# Substitutions in a nanobody against a HEPN domain-containing protein

The target is a HEPN domain-containing protein, or possibly one domain of it. Its binding site is mostly helical, with small and hydrophobic residues set among charged ones and a loop alongside.

Target sequence: MKESEDAFAHGHLGNSVNRSYYAMFTAARALLALKEKDSSKHSGVIALFNQYIVKVGLLPREFSKFLRDAKRLRENSDYGDFVEITKEDAQVQLEDAKKFVEEAGKTLQKMIENPQ

Starting nanobody: EVQLLESGGGEVQPGGSLRLSCAASGFTISDYVTSWYRQAPGKQREWVSIIIDDEFPGYAESVKGRFTISRDNAKNTLYLQMSSLRAEDTAVYYCARPDPVAPSSRRDLGRVYWGQGTLVTVKP

Computed backbone of the complex, before any changes:
């Protein structure tokens, strides 16, 4: 069962946003591992992703925005007290995550074929 | 040692179905991004499918709607369910682990682990 899509369908929008972020973050770490880069901090992973994946042209600039927006929205969801996650926000994050994962798969192929 | 072993290939008629399996050893499959690739004779290896966190599959456009990637974490096994097979799907299929999801070992950075491949032939 797809936990993120199920959470969205049932109105558990915080869980949906968290799972969408995790998918994109994990995909980014997969790409960075082939560049022999990693960080123990989420902000470090995002910075390295921008530097070694986006800026070198392996993925479009919008993918850095996907990660940054997802991290911010996940942080709002985790604290929940003063910010409500809208259905529209969660839908955008879910769509971003699906696109991110598919493009990461294509990019892994390119990186394996042309290592740098 | 990390090993990936594909099985389930064979000959099939157009429109037919096959399920490929990739048994993993030396690592816990749920901790990693895992993928399927294929290589037709005389062509470059082509990405087919990827799965992250069992929840986020991705597919190449040429197989979307026909192939389904999945994992059975209890069996430490990756699957590719193929249906509506076409002659253009004929290839050796490989499973791969391109990076660690859980960085428990520095030895995994920069590595791609490949299986030996399993041949799928769709008769014309």
């Amino acid at each position: 069962m797809k936990e993120s899509e199920d959470a969205f369908a049932h109105g558990h929008l915080g869980n949906s946003v968290n799972r969408s972020y995790y998918a994109m973050f994990t995909a980014a770490r997969a790409l960075l591992a082939l560049k022999e880069k990693d960080s123990s901090k989420h902000s470090g992973v995002i910075a390295l992703f921008n530097q070694y994946i986006v800026k070198v042209g392996l993925l479009p600039r919008e993918f850095s925005k996907f990660l940054r927006d997802a991290k911010r929205l996940r942080e709002n969801s985790d604290y929940g007290d003063f910010v409500e996650i809208t259905k529209e926000d969660a839908q955008v994050q879910l769509e971003d995550a699906k696109k991110f994962v598919e493009e990461a798969g294509k990019t892994l192929q390119k990186m394996i074929e042309n290592p740098q | 040692e990390v090993q990936l072993l594909e099985s389930g290939g064979g000959e099939v008629q157009p429109g037919g179905s096959l399920r490929l399996s990739c048994a993993a050893s030396g690592f816990t499959i749920s901790d990693y991004v895992t993928s399927w690739y294929r290589q037709a004779p005389g062509k470059q290896r082509e990405w087919v499918s990827i799965i992250i966190d069992d929840e986020f599959p991705g597919y190449a456009e040429s197989v979307k709607g026909r192939f389904t990637i999945s994992r059975d974490n209890a069996k430490n096994t990756l699957y590719l369910q193929m249906s509506s097979l076409r002659a253009e799907d004929t290839a050796v299929y490989y499973c791969a682990r391109p990076d660690p999801v859980a960085p428990s070992s520095r030895r995994d950075l920069g590595r791609v682990y490949w299986g030996q491949g399993t041949l799928v032939t769709v008769k014309p």

The structures and binding outcomes here all come from computation, not measurement. Numbering is sequential along each chain and follows no antibody scheme.

The binder starts with its CDR2 loop against target A23, T26 and V101, its CDR3 loop against target A30, A33 and I112, and framework residue W47 against target G105, K106 and Q109. Each round alters the incumbent, the best design so far, and is judged against it. Only improvements are carried forward.

## Round 1: G58S/G110D

Q: Binder G58 grazes target V101 and E102, while binder G110 shares a backbone hydrogen bond with target A33. Is G58S/G110D bad news for binding?

A: Yes, the prediction is far worse, and no reliable pose emerges. Either glycine may supply needed room or flexibility, but the pair cannot show which.

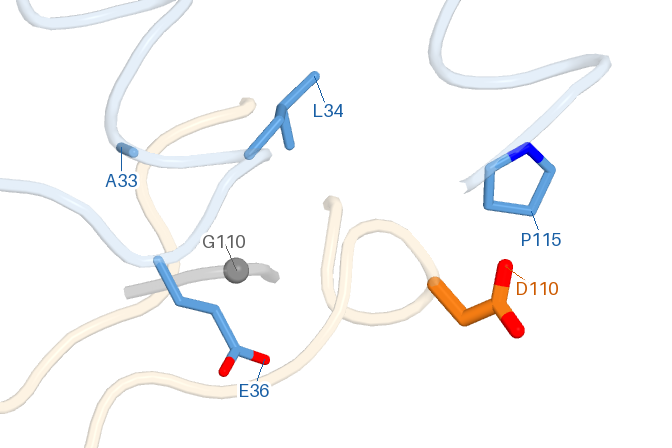
G110D is laid onto the earlier pose near target A33, L34 and E36, with the old side chain gray, the new one orange and target residues blue. Dashes in these pictures mark polar contacts in a single prediction; some don't hold up in repeat predictions, and the text doesn't count them.

## Round 2: I50S

Q: Binder I50, in CDR2, rests against target G105. What's the call on I50S: keep, cut or indifferent?

A: Cut; predicted binding worsens sharply, leaving the binder's placement uncertain. Small, polar serine probably cannot cover the surface that a glycine leaves exposed on a helix.

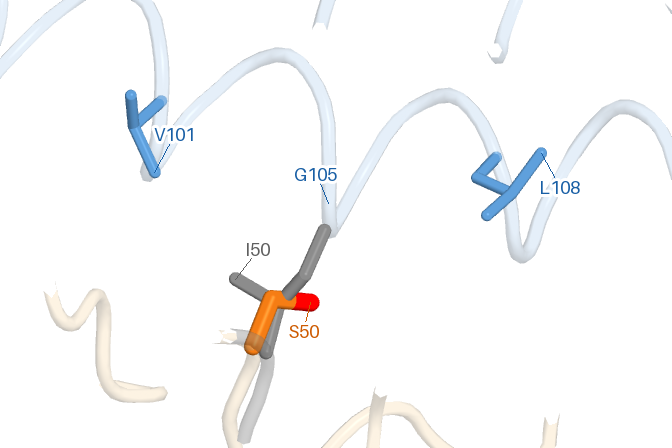
I50S is shown with target V101, G105 and L108.

## Round 3: I50Q/E55R

Q: Binder I50 meets target G105. Binder E55 lies along target K2, E3 and S4 and forms a salt bridge with R19. What's the verdict on I50Q/E55R?

A: Unfavorable: much weaker predicted binding, with no dependable pose. Arginine may repel target R19, and glutamine may be too polar to replace isoleucine. Either could be responsible.

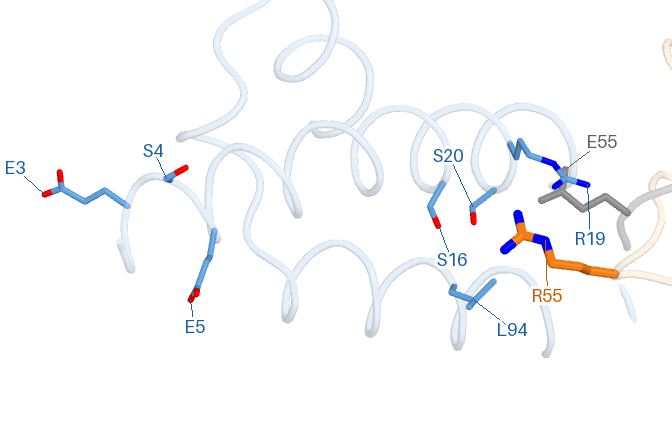
E55R is shown with target E3, S4 and R19.

## Round 4: I52W

Q: Binder I52, in CDR2, nestles among target A23, T26, A27 and V101. Is I52W harmful or helpful to the complex?

A: Very harmful in the model, which finds no convincing arrangement. Tryptophan is also hydrophobic, but its rings are probably too large for this space.

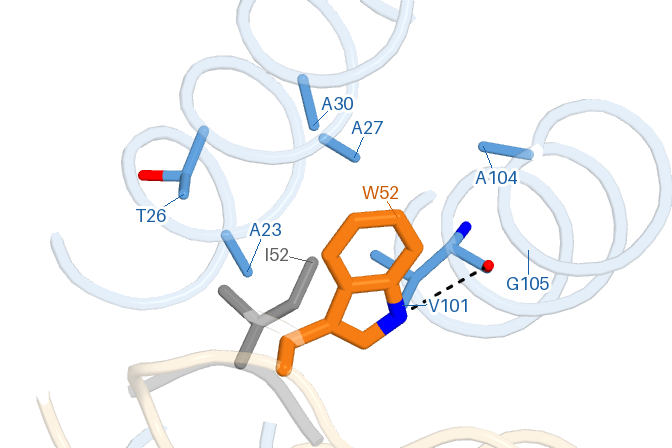
I52W appears among target A23, T26, A27 and V101.

## Round 5: D99V

Q: Binder D99, in CDR3, contacts target A30. May I ask whether D99V is bad news?

A: Neither good nor bad: predicted binding is about the same, so the incumbent stays. Valine reaches target A30, A33 and L34, but binder D53 loses its salt bridge to target R19, and binder E55 its hydrogen bonds to the target backbone. These changes may cancel out.

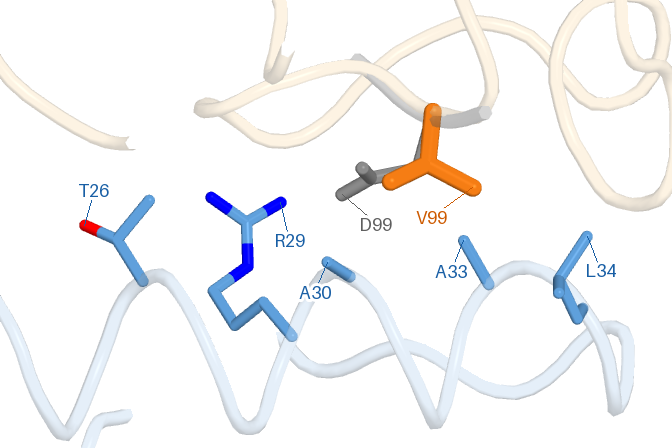
D99V is shown beside target A30, A33 and L34.

## Round 6: G110S

Q: Binder G110, in CDR3, bonds backbone to backbone with target A33. Keep, cut or indifferent on G110S?

A: Cut; predicted binding worsens. Serine makes no lasting target contact. Binder Y37 gains target I112, while binder E55 lets go of target K2 and E3. Even a small side chain may disturb the loop shape that allows the backbone bond.

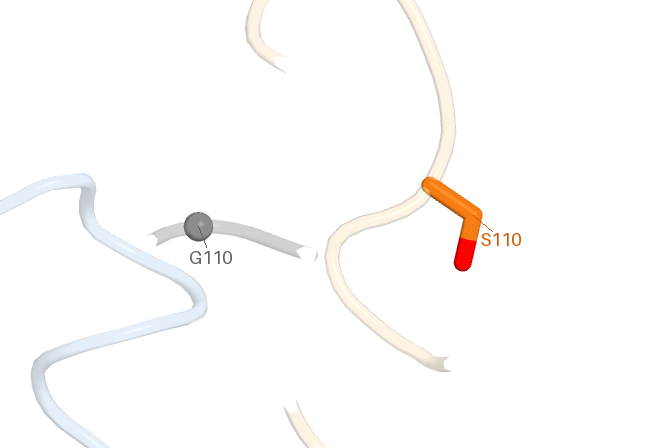
G110S is shown with the old binder laid onto the new pose and no target residue near enough to draw.

## Round 7: P57E

Q: Binder P57, in CDR2, leans on target K2. What's the binding verdict on P57E?

A: Indifferent: no real change is predicted, and proline stays. Glutamate only brushes target V101, suggesting that the contact with target K2 contributes little.

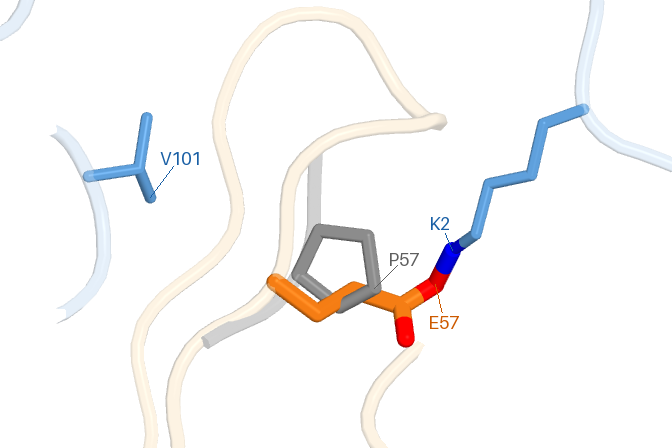
P57E appears with target K2 and V101.

## Round 8: G110I/V112L

Q: In CDR3, binder G110 hydrogen-bonds to target A33, and binder V112 touches target I112. Does G110I/V112L harm or help?

A: It greatly harms predicted binding, and no trustworthy pose remains. Given the effect of serine at binder position 110, bulky isoleucine is a plausible cause, although V112L is not tested alone.

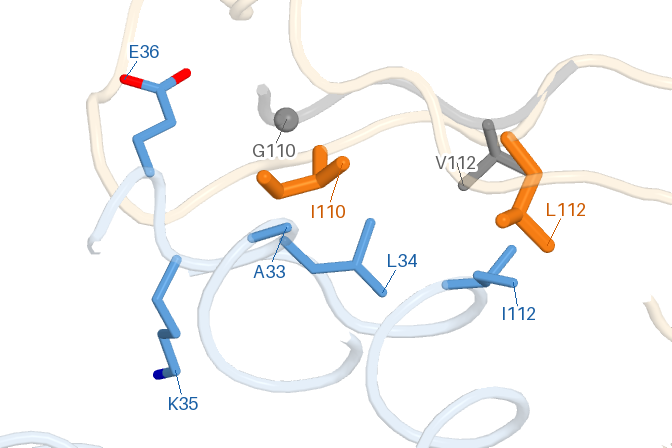
G110I/V112L is laid onto the earlier pose near target A33, L34 and I112.

## Round 9: F56L

Q: Binder F56, in CDR2, sits among target S4, R19, S20, A23, L94, A97 and V101. Is F56L bad news for the binder?

A: Yes, predicted binding is far worse, with no clear pose. Leucine keeps the hydrophobic character but probably cannot span this patch as a broad, flat ring does.

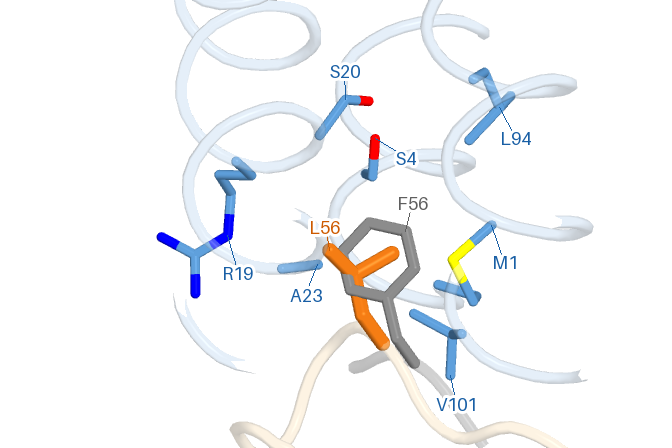
F56L is shown with target R19, A23, L94 and V101.

## Round 10: G58K

Q: Binder G58, in CDR2, lies just within reach of target V101 and E102. What's the call on G58K?

A: Cut; computed binding falls steeply, and the binder has no reliable placement. Lysine might seem a partner for target E102, but there may be no room for it.

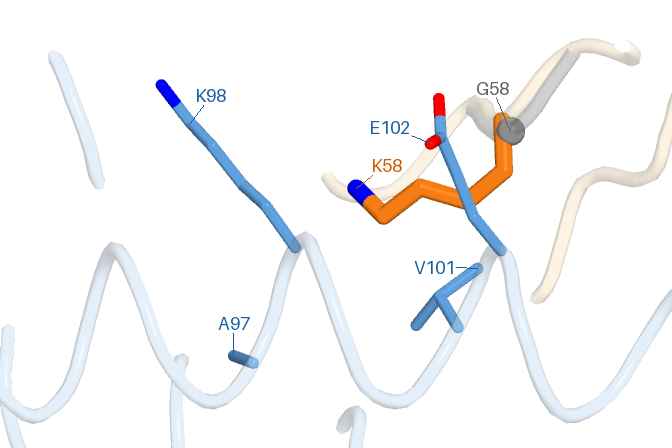
G58K is laid onto the earlier pose beside target K98, V101 and E102.

## Round 11: G58Y

Q: Binder G58 still skims target V101 and E102. What's the verdict on G58Y?

A: Unfavorable: far weaker predicted binding, without a credible pose. An aromatic ring fares as poorly as a charged chain, suggesting a need for glycine's small size or backbone freedom.

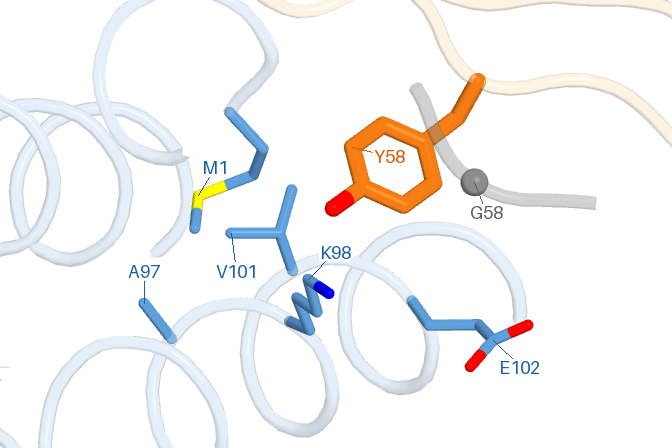
G58Y appears near target K98, V101 and E102.

## Round 12: F56W/Y59L

Q: Binder F56 covers the patch around target A23 and L94, and the backbone of binder Y59 hydrogen-bonds to target E102. Is F56W/Y59L harmful or helpful?

A: Harmful, by the prediction. Tryptophan retains much of the patch and adds target M1 and K98, but leucine merely grazes target E102. Binder E55 shifts toward target M1, and binder D53 loses its salt bridge. The larger ring may displace CDR2, though neither substitution is isolated.

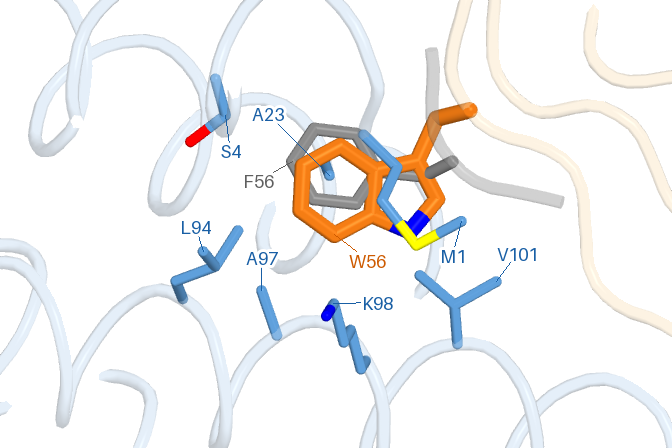
F56W is shown with target M1, A23, L94 and K98.

## Round 13: A102K

Q: Binder A102, in CDR3, has no consistent target contact. Is A102K bad news for binding?

A: No, it's good news: predicted binding improves, and this becomes the incumbent. Lysine only brushes target R29, so the contacts do not explain the gain. Longer-range attraction to the acidic target D38 is one possibility.

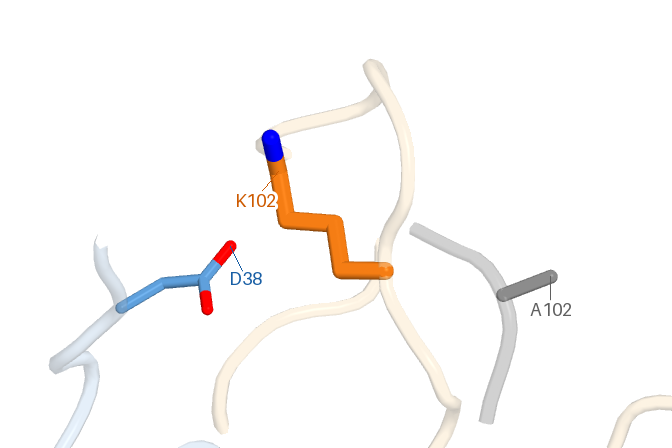
A102K is shown near target D38, with the old binder laid onto the new pose.

## Round 14: E55H/P98M

Q: Binder E55 touches target K2 and hydrogen-bonds to the backbone of E3 and S4, close to E3's like charge. Binder P98 grazes target L34, L108 and I112. Keep, cut or indifferent on E55H/P98M?

A: Cut; modelled binding worsens. The histidine residue hydrogen-bonds to target M1, K2 and E3, and methionine settles on target L108. However, binder I50, D53 and F56 lose contact with target G105, Y22 and L94, respectively. Those losses may outweigh the gains, and either substitution could cause them.

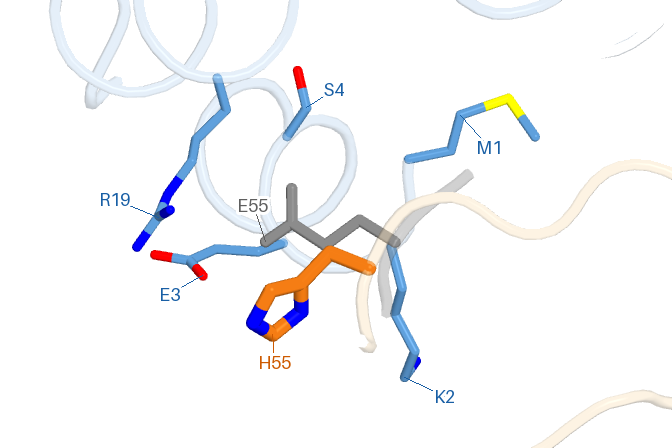
E55H appears with target M1, K2, E3 and S4.

## Round 15: P98I

Q: Binder P98, in CDR3, makes only glancing contact with target L34, L108 and I112. What's the verdict on P98I?

A: Favorable: stronger predicted binding, so P98I joins A102K in the incumbent. Isoleucine presses against target L108, although binder D53 loses target Y22. A snugger hydrophobic fit is the likely reason. Methionine also reaches target L108 in round 14, so that setback may reflect its different shape or the accompanying E55H.

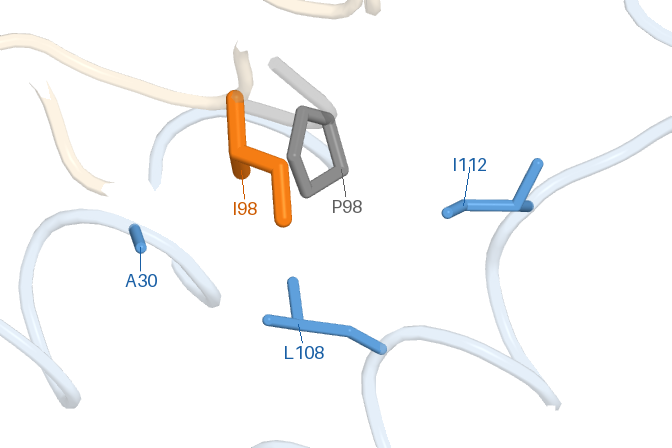
P98I is shown with target A30, L108 and I112.

## Round 16: F56R/P100L

Q: Binder F56 contacts target R19, S20, A23, L94, A97 and V101, while binder P100 skims target T26 and R29. Does F56R/P100L harm or help the complex?

A: It is predicted to do severe harm, and no dependable pose results. Arginine would bring positive charge into a largely nonpolar patch beside target R19. That is a likely cause, though P100L may contribute.

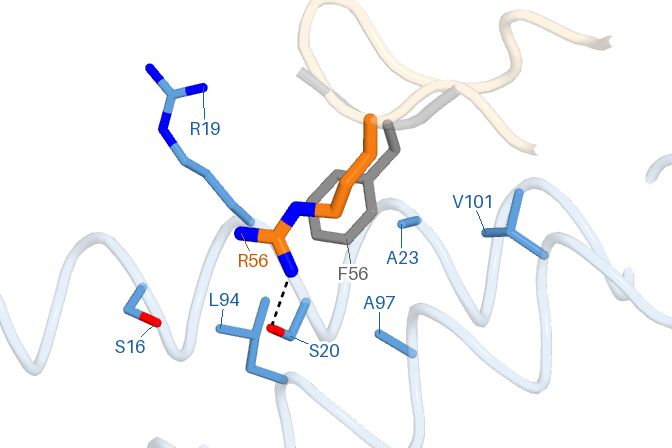
F56R appears among target R19, A23, L94 and V101.

## Round 17: D54E/D99G

Q: Binder D54, in CDR2, grazes target M1, and binder D99 rests on target A30. Is D54E/D99G bad news?

A: No, it's good news: predicted binding improves, and both substitutions are kept. Glutamate has no stable target contact, and glycine only brushes target A33. Elsewhere, binder V33, V101 and P103 gain contacts with target A30, T26 and S40, respectively. Glycine may let CDR3 settle more closely, but the credit belongs to the pair.

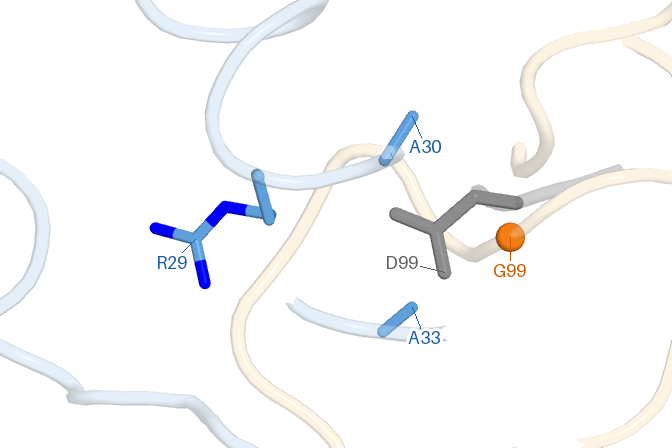
D99G is shown beside target R29, A30 and A33.

## The resulting design

The best design carries D54E/P98I/D99G/A102K. It is predicted to bind far better than the starting nanobody, and its interface is modelled with confidence.

Final sequence: EVQLLESGGGEVQPGGSLRLSCAASGFTISDYVTSWYRQAPGKQREWVSIIIDEEFPGYAESVKGRFTISRDNAKNTLYLQMSSLRAEDTAVYYCARIGPVKPSSRRDLGRVYWGQGTLVTVKP

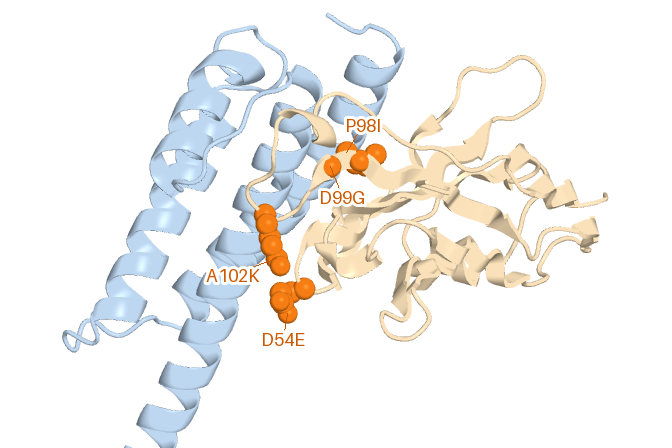
The whole final complex shows the target in pale blue and the binder in pale orange, with side chains that differ from the start as orange spheres.

## What this target wants from a binder

The predictions favor closely fitted hydrophobic side chains on the target's helices. In CDR2, that means binder I52 against target A23, T26, A27 and V101, and the ring of binder F56 against target A23, L94, A97, K98 and V101. In CDR3, they favor binder I98 against target L108, and binder G110 for its backbone bond to target A33. Binder K102 and the E54/G99 pair are also favored, despite little direct contact.

The modelled interface includes framework residues that no round tests. The aromatic binder residues Y37, W47 and W114 cover the helix bearing target G105, Q109 and I112, and binder K64 forms a salt bridge with target E102.

On the binder, the predictions argue against replacing G58 or G110, enlarging I52 to tryptophan, or reducing F56 to leucine. They also disfavor serine in place of I50, even though I50 is not among the final contacts. Arginine at 55 or 56 and tryptophan at 56 look unpromising, but that evidence comes only from paired substitutions.